User: Which surface does this antibody Fv cover on the TGS domain of Drosophila melanogaster guanylate binding protein 128up?

Target: RLQRIYTKPKGQLPDYNSPVVLHNERTSIEDFCNKLHRSIAKEFKYALVWGSSVKHQPQKVGIEHVLNDEDVVQIVK

Starting Fv: VH: QVQLQESGAGLVKPSETLSLTCGVAGGSIKYADFSWIRQPPGKGLEWIGEIYSTGVTDYNPSLKSRVTISVDTSKSQFSLKLSSVTAADTAVYYCARKGDGGSSISAFHYWGQGTLVTVSS VL: DIQMTQSPSILSASVGDRVTITCRASQSIYKMLAWYQQKPGKAPTLVIYDATTLQSGVPSRFSGTESGTEFTLTISSLQPDDFATYYCQQDFDDTITFGQGTKLEIK

The predicted pose of the binder on its target:
Amino acid sequence: RLQRIYTKPKGQLPDYNSPVVLHNERTSIEDFCNKLHRSIAKEFKYALVWGSSVKHQPQKVGIEHVLNDEDVVQIVK
Amino acid sequence: QVQLQESGAGLVKPSETLSLTCGVAGGSIKYADFSWIRQPPGKGLEWIGEIYSTGVTDYNPSLKSRVTISVDTSKSQFSLKLSSVTAADTAVYYCARKGDGGSSISAFHYWGQGTLVTVSS
Amino acid sequence: DIQMTQSPSILSASVGDRVTITCRASQSIYKMLAWYQQKPGKAPTLVIYDATTLQSGVPSRFSGTESGTEFTLTISSLQPDDFATYYCQQDFDDTITFGQGTKLEIK
């Protein structure tokens, strides 16, 4: 099963037209970063997440945080 | 259970470099973020800086020119160097770790016991 | 920098009182606020994180609220063990700031 994760640039609406597709076994923030570009994970500070994987909208999470389908993610590096 | 322990010289001469190490036990430092926080005697808490699990650092702007935080993953340690110290740098220094292993990383769940560093001639 | 303005600086109260400590952020920080308790000679200990979530092992008489940029820590029935200094802390952006502290002392 596959999950769709949406990117959100700072100060902009989420990009719902270009989801990042993750395998359900590899759904961490680290996996999301590596799907975009492997250098992102090396510069990672934290992520802001909206969606069902978090209790608060948004929530500040670390690189091991597990994402859910249709989560919106802003990476801060 | 994660345990943090500060170590280093408790007395530093003016103009010299304050150097402390935080030992991390009972958990990996691989995916965690750590900070140094200080408290001058009788005063409040002041964040010094943070080192992210990737080795990226952020520093308090008021201290940034004098601070270096680094990590040695092979020793499960991270360190603080604060250069050109004055009497104003006398404080209890704490190391602290964000999160409890869950998703949220917006708070320091683990603190060392603190170590007093006195800057005196 | 996000500034955290904490009030009051000193709060005198009696055992059994309901007390409220307020922290105001200079901008939106969502729920990225924590409350710490510190007793003399000891490290701070976490009471509330994510504005309203009670840390494990903290008595249920402690609670946190959030409304816009105003955050409160409430102790519903003050106990002798609760006399301490309390700090709020934000961690929304790349810098971390603490409130000035509130010393809660016996009346």

Model: It covers a helix end and adjoining strand, around target Lys42 to Tyr46, and the loops and strand from His56 to His65. HC and LC mark the antibody's heavy and light chains, each numbered sequentially; residues without a chain label are the target's. All structures and binding outcomes here are computed, not measured.

User: What happens with HC D33W + HC T54Y + LC T53V?

Model: HC Thr54 rests against Lys42 and Phe44 and hydrogen-bonds to the Phe44 backbone, while HC Asp33 grazes Lys45 and LC Thr53 grazes His56. This variant is predicted to bind far worse. No reliable pose emerges, so crowding by the new aromatic rings is only a guess.

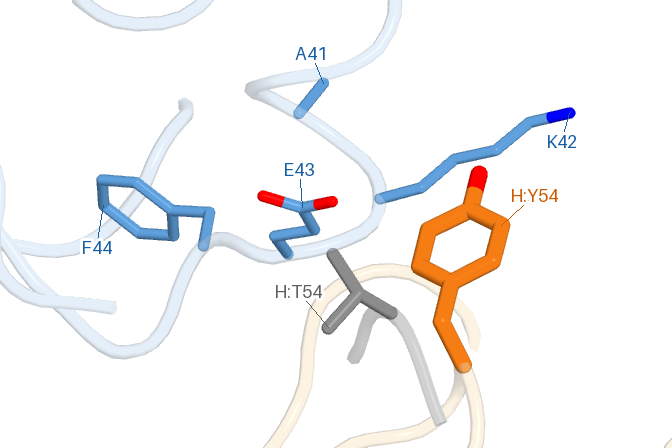
HC T54Y beside target Ala41 to Phe44, with the old side chain gray, the new one orange and target residues blue. The close-ups each come from a single predicted structure, whose polar contacts are dashed; the description keeps to bonds found in a majority of the models.

User: And HC T54S + HC S104P + LC K31G?

Model: HC Thr54 meets Lys42 and Phe44, HC Ser104 brushes Gln59 and Lys60, and LC Lys31 leans on His56. Predicted binding is essentially unchanged, so the starting design remains the current lead. HC Ser54 keeps the Phe44 hydrogen bond, suggesting a small hydroxyl side chain suffices. Packing on His56 loosens, and the HC trades a backbone bond with Lys60 for one with Gly62.

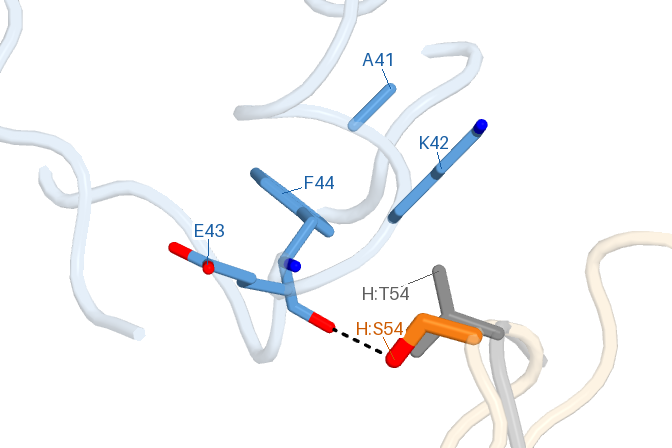
HC T54S with target Ala41 to Phe44.

User: What about LC D91W + LC D94W?

Model: LC Asp91 forms a salt bridge with Lys60; LC Asp94 forms one with Lys45 and hydrogen-bonds to Tyr46. The pair is predicted to be harmless, but is not kept. LC Trp91 retains a backbone bond to Lys60 and lies against it, while LC Trp94 only skims Tyr46. New packing, including HC Asp58 against Lys45, may offset the lost salt bridges.

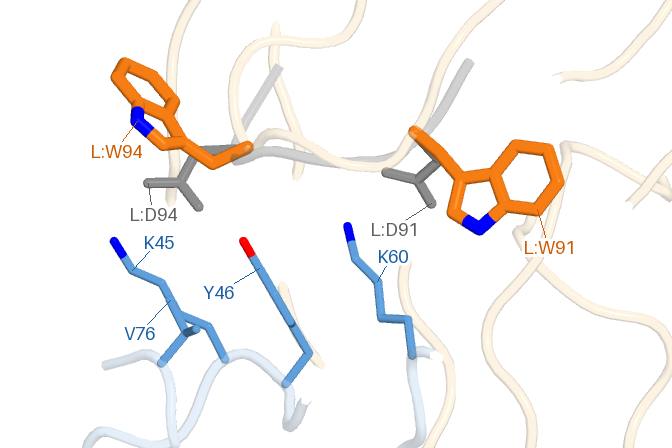
LC D91W + LC D94W near target Lys45, Tyr46 and Lys60.

User: How does LC M32F fare?

Model: LC Met32 lies against Pro58, Gln59 and Lys60. Computed binding goes up slightly, and this variant becomes the current lead. The phenylalanine keeps those contacts and also reaches Leu48, so its rigid ring probably covers this nonpolar patch more fully.

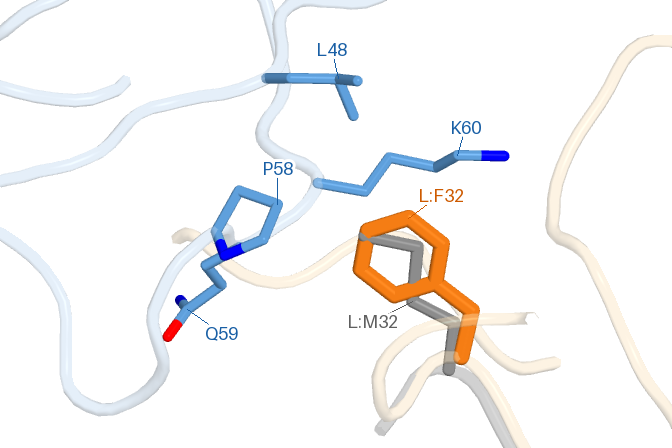
LC M32F with target Leu48, Pro58, Gln59 and Lys60.

User: What does HC Y52D + LC K31S do?

Model: HC Tyr52 packs against Lys45, and LC Lys31 against His56. Predicted binding is sharply reduced, and the antibody's placement becomes uncertain. Since losing LC Lys31 is tolerated in an earlier combination, the tyrosine is the likelier cause: a short aspartate may not replace a ring lying along the lysine's hydrocarbon stem.

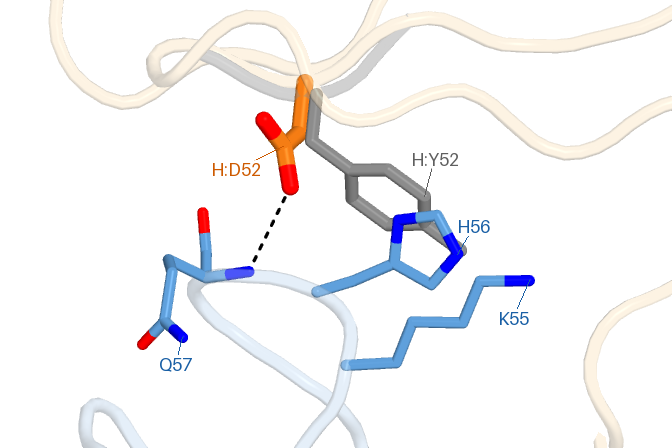
HC Y52D with target Lys55, His56 and Gln57, the previous binder overlaid on the variant's pose.

User: And HC D58Y alone?

Model: HC Asp58 makes a salt bridge with Lys45. With tyrosine there, computed binding goes down steeply. There is no trustworthy pose to inspect, but the result suggests that this site needs the negative charge, lacks room for a ring, or both.

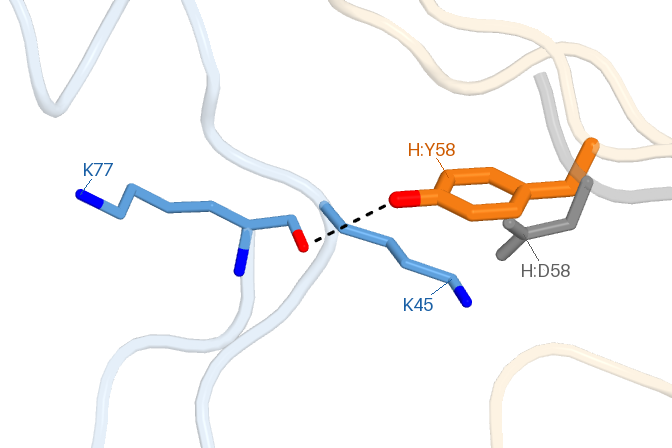
HC D58Y with target Lys45 and Lys77.

User: What about HC Y31N + HC I105W + LC D93I?

Model: HC Tyr31 covers Ile63 and Glu64. HC Ile105 nestles against Tyr46, Lys60, Val61 and Gly62, and LC Asp93 grazes Tyr46 and Lys60. The combination is predicted to bind much worse. HC Asn31 bonds to Glu64 but leaves Ile63, while HC Trp105 loses Tyr46 and a backbone bond with Lys60. LC Ile93 picks up Tyr46, apparently without compensating. This variant cannot single out a cause.

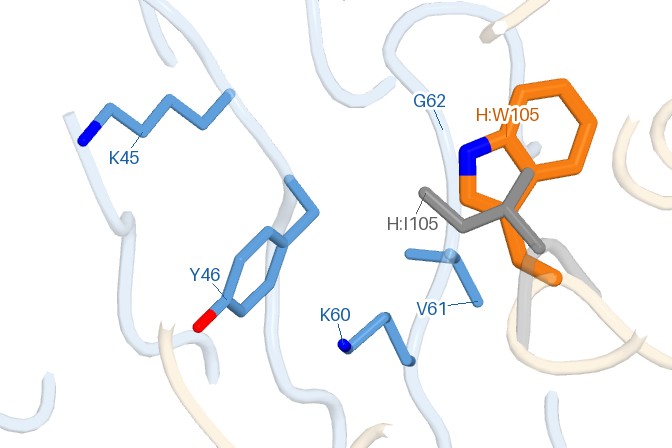
HC I105W, as part of this combination, with target Tyr46 and Lys60 to Gly62.

User: What does HC I105W do by itself?

Model: It replaces the same isoleucine, which spans Tyr46 and the Lys60 to Gly62 stretch, and is predicted to be very harmful. The backbone bond with Lys60 survives and hydrogen bonds appear elsewhere, yet the Tyr46 packing and the bond from HC Ser103 to His65 disappear again. Tryptophan is probably too bulky and displaces the loop.

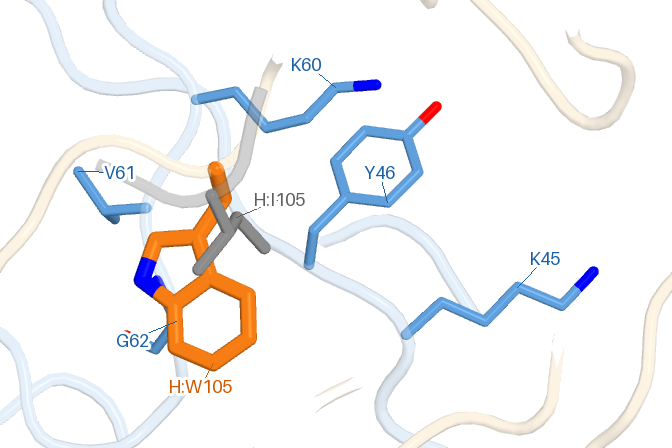
HC I105W alone, with target Lys45, Tyr46 and Lys60 to Gly62.

User: And its neighbor, HC S104T?

Model: HC Ser104 makes only glancing contact with Gln59 and Lys60. Computed binding holds about level, and the current lead stays. Threonine adds a hydrogen bond to Gln59, which may earn little because such bonds often just replace bonds to water.

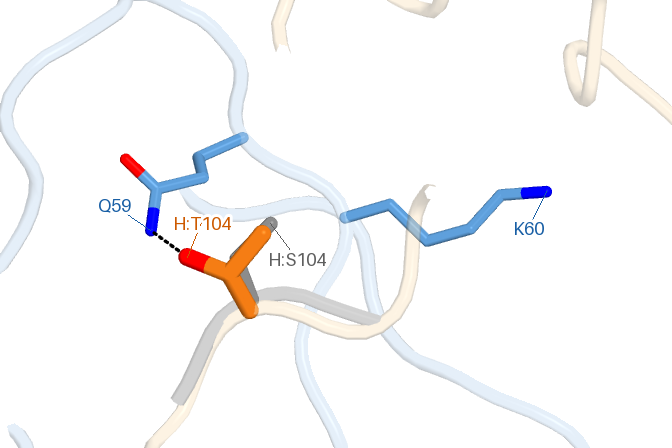
HC S104T beside target Gln59 and Lys60.

User: How about HC T54R + HC V56Y?

Model: HC Thr54 touches Lys42 and bonds to the Phe44 backbone, and HC Val56 sits against Glu43 and Lys45. Predicted binding is reduced. Arginine gains a salt bridge with Glu30 and a bond to the Ala41 backbone but gives up the Phe44 bond, while tyrosine loses Lys45. The smaller residues' close fit seems worth more, though the two effects cannot be separated.

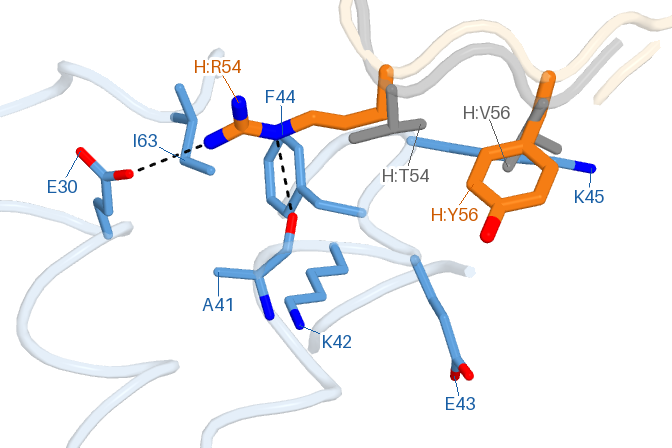
HC T54R + HC V56Y with target Glu30 and Ala41 to Lys45.

User: What comes of HC Y52L + LC F32W + LC D91L?

Model: HC Tyr52 lies on Lys45, LC Phe32 covers Leu48 and Pro58 to Lys60, and LC Asp91 pairs with Lys60. This variant is predicted to bind far worse. HC Leu52 still reaches Lys45, but LC Trp32 loses Pro58 and Gln59, the Lys60 salt bridge goes, and HC Thr54 drops its Phe44 bond. That salt bridge is dispensable in an earlier variant, so the losses may act together.

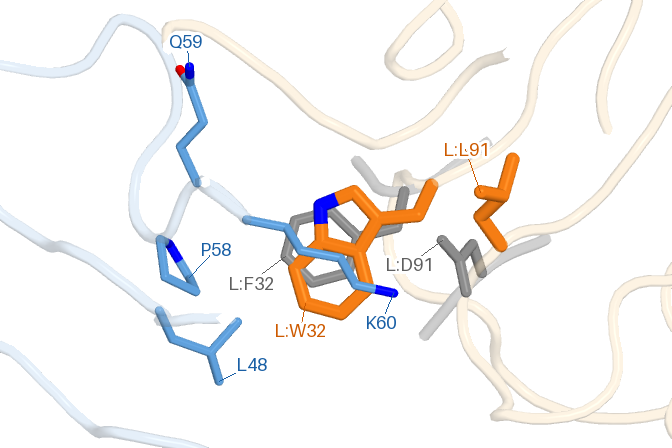
LC F32W + LC D91L with target Leu48 and Pro58 to Lys60.

User: And HC S53Y + HC D100S + LC T52D?

Model: HC Ser53 and HC Asp100 have no consistent target contact, and LC Thr52 just brushes His56. Predicted binding is improved, making this the current lead. HC Tyr53 settles against Phe44 and Ile63, while LC Asp52 forms a salt bridge with Lys55 and a hydrogen bond to His56. HC Ser100 stays unengaged. Added nonpolar cover and charge pairing could both contribute, but neither is isolated.

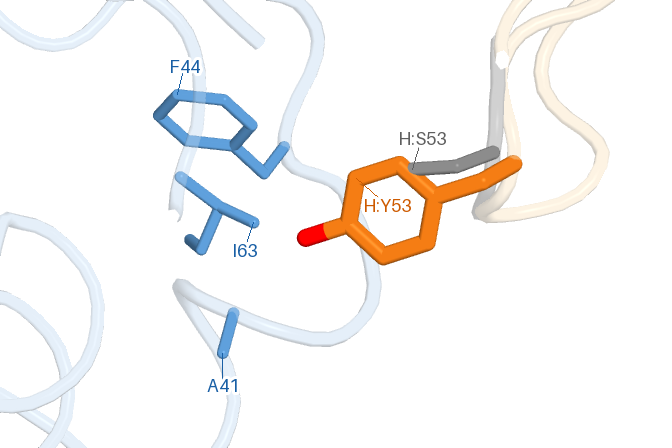
HC S53Y with target Ala41, Phe44 and Ile63.

User: What about HC K30R + HC S100G + LC F32M?

Model: Neither HC residue steadily touches the target, whereas LC Phe32 covers Leu48 and Pro58 to Lys60. The set is predicted to be harmless, with no real gain, and is not carried forward. HC Arg30 and HC Gly100 stay unengaged, methionine loses Leu48, and HC Ile105 loses its backbone bond with Lys60. New backbone bonds from HC Gly101 to Ile63, Glu64 and His65 may balance this.

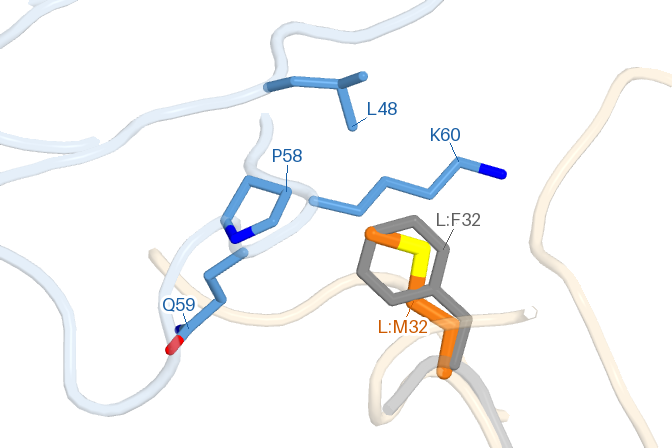
LC F32M beside target Leu48 and Pro58 to Lys60.

User: How does HC S103H compare?

Model: HC Ser103 touches His65 and hydrogen-bonds to it. Predicted binding is about the same, leaving the current lead in place. Histidine preserves these contacts and its backbone bonds to Gln59, while HC Tyr53 slips off Phe44. Either polar side chain seems able to serve His65.

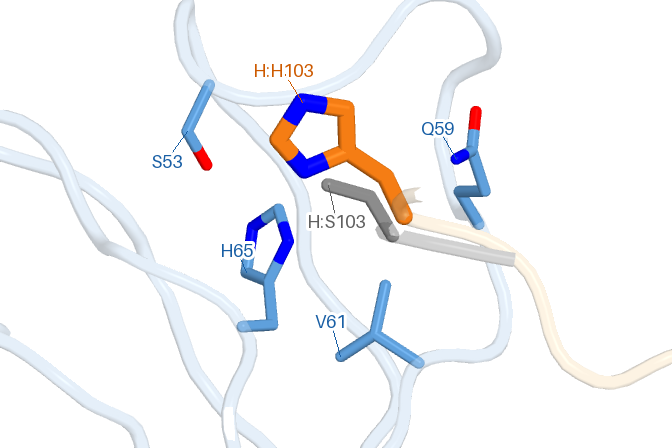
HC S103H with target Gln59, Val61 and His65.

User: What happens with HC G101S + HC S106V?

Model: Neither HC Gly101 nor HC Ser106 holds a lasting contact in the current lead. Computed binding goes up, and both substitutions are kept. HC Ser101 bonds backbone to backbone with Gly62, Ile63 and Glu64, with a further hydrogen bond to Glu64. HC Val106 packs against Lys60, and HC Lys98 no longer sits near that like charge. A better seated loop and less repulsion may explain the pair's gain.

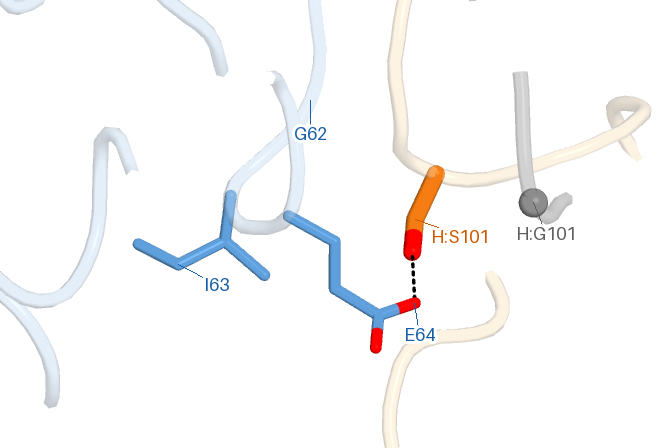
HC G101S with target Gly62 to Glu64, the previous binder overlaid on the variant's pose.

User: And HC Y52D + HC D58R + HC S101K?

Model: HC Tyr52 and HC Asp58 hold Lys45, and HC Ser101 bonds along Gly62 to Glu64. Together the substitutions are predicted to be severely harmful. HC Asp52 merely grazes Phe44, HC Arg58 lies near the positive Lys60, and HC Lys101 has no stable partner. HC Tyr53 also leaves Phe44 and Ile63. Lost anchors and charge repulsion probably combine.

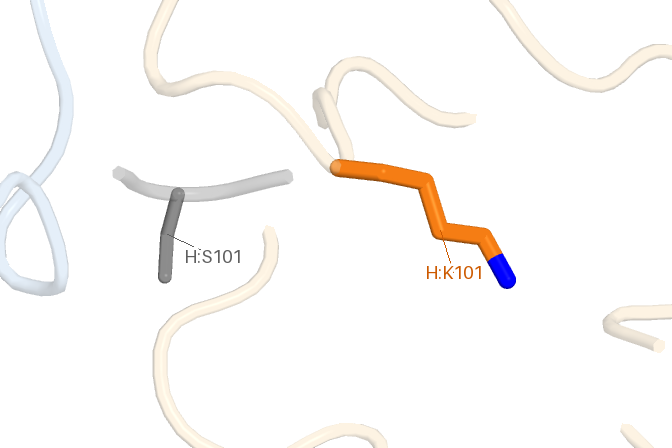
HC S101K, with the previous binder overlaid on the variant's pose and no target residue near enough to draw.

User: Which design comes out best, and what does this target want?

Model: The best carries HC S53Y + HC D100S + HC G101S + HC S106V + LC M32F + LC T52D. It is predicted to bind far better than the start, with a confidently modelled interface.

Final Fv: VH: QVQLQESGAGLVKPSETLSLTCGVAGGSIKYADFSWIRQPPGKGLEWIGEIYYTGVTDYNPSLKSRVTISVDTSKSQFSLKLSSVTAADTAVYYCARKGSSGSSIVAFHYWGQGTLVTVSS VL: DIQMTQSPSILSASVGDRVTITCRASQSIYKFLAWYQQKPGKAPTLVIYDADTLQSGVPSRFSGTESGTEFTLTISSLQPDDFATYYCQQDFDDTITFGQGTKLEIK

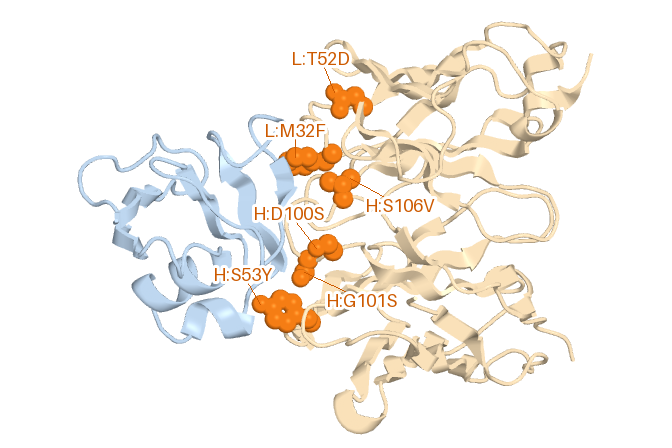
The whole final complex, with the target pale blue, the binder pale orange and side chains that differ from the start as orange spheres.

The predictions favor surrounding target Lys45 and Lys60 with both acidic partners and nonpolar packing. For Lys45, that means aspartate at HC 58, supported by HC Tyr52 and HC Val56. For Lys60, it means branched aliphatic residues at HC 105 and HC 106, with phenylalanine slightly preferred to methionine at LC 32. LC Asp91 and LC Asp94 pair with these lysines too, but tolerate joint replacement by tryptophan.

Around that core, the predictions favor small hydroxyl residues at HC 54 and HC 101, where the binder bonds to the target backbone, and a hydrogen-bonding residue at HC 103 for His65. They also favor an aromatic at HC 53 over Phe44 and Ile63 and an acid at LC 52 facing Lys55. Support for HC 53, HC 54, HC 101, HC 106 and LC 52 comes only from combined substitutions.

The clearest things to avoid are tryptophan at HC 105 and giving up the aspartate at HC 58. Every combination that replaces HC Tyr52 or enlarges HC Thr54 is also predicted to bind worse. An extra hydrogen bond or salt bridge does not by itself ensure better computed binding; the predicted gains come from adding contacts while the existing fit stays largely intact.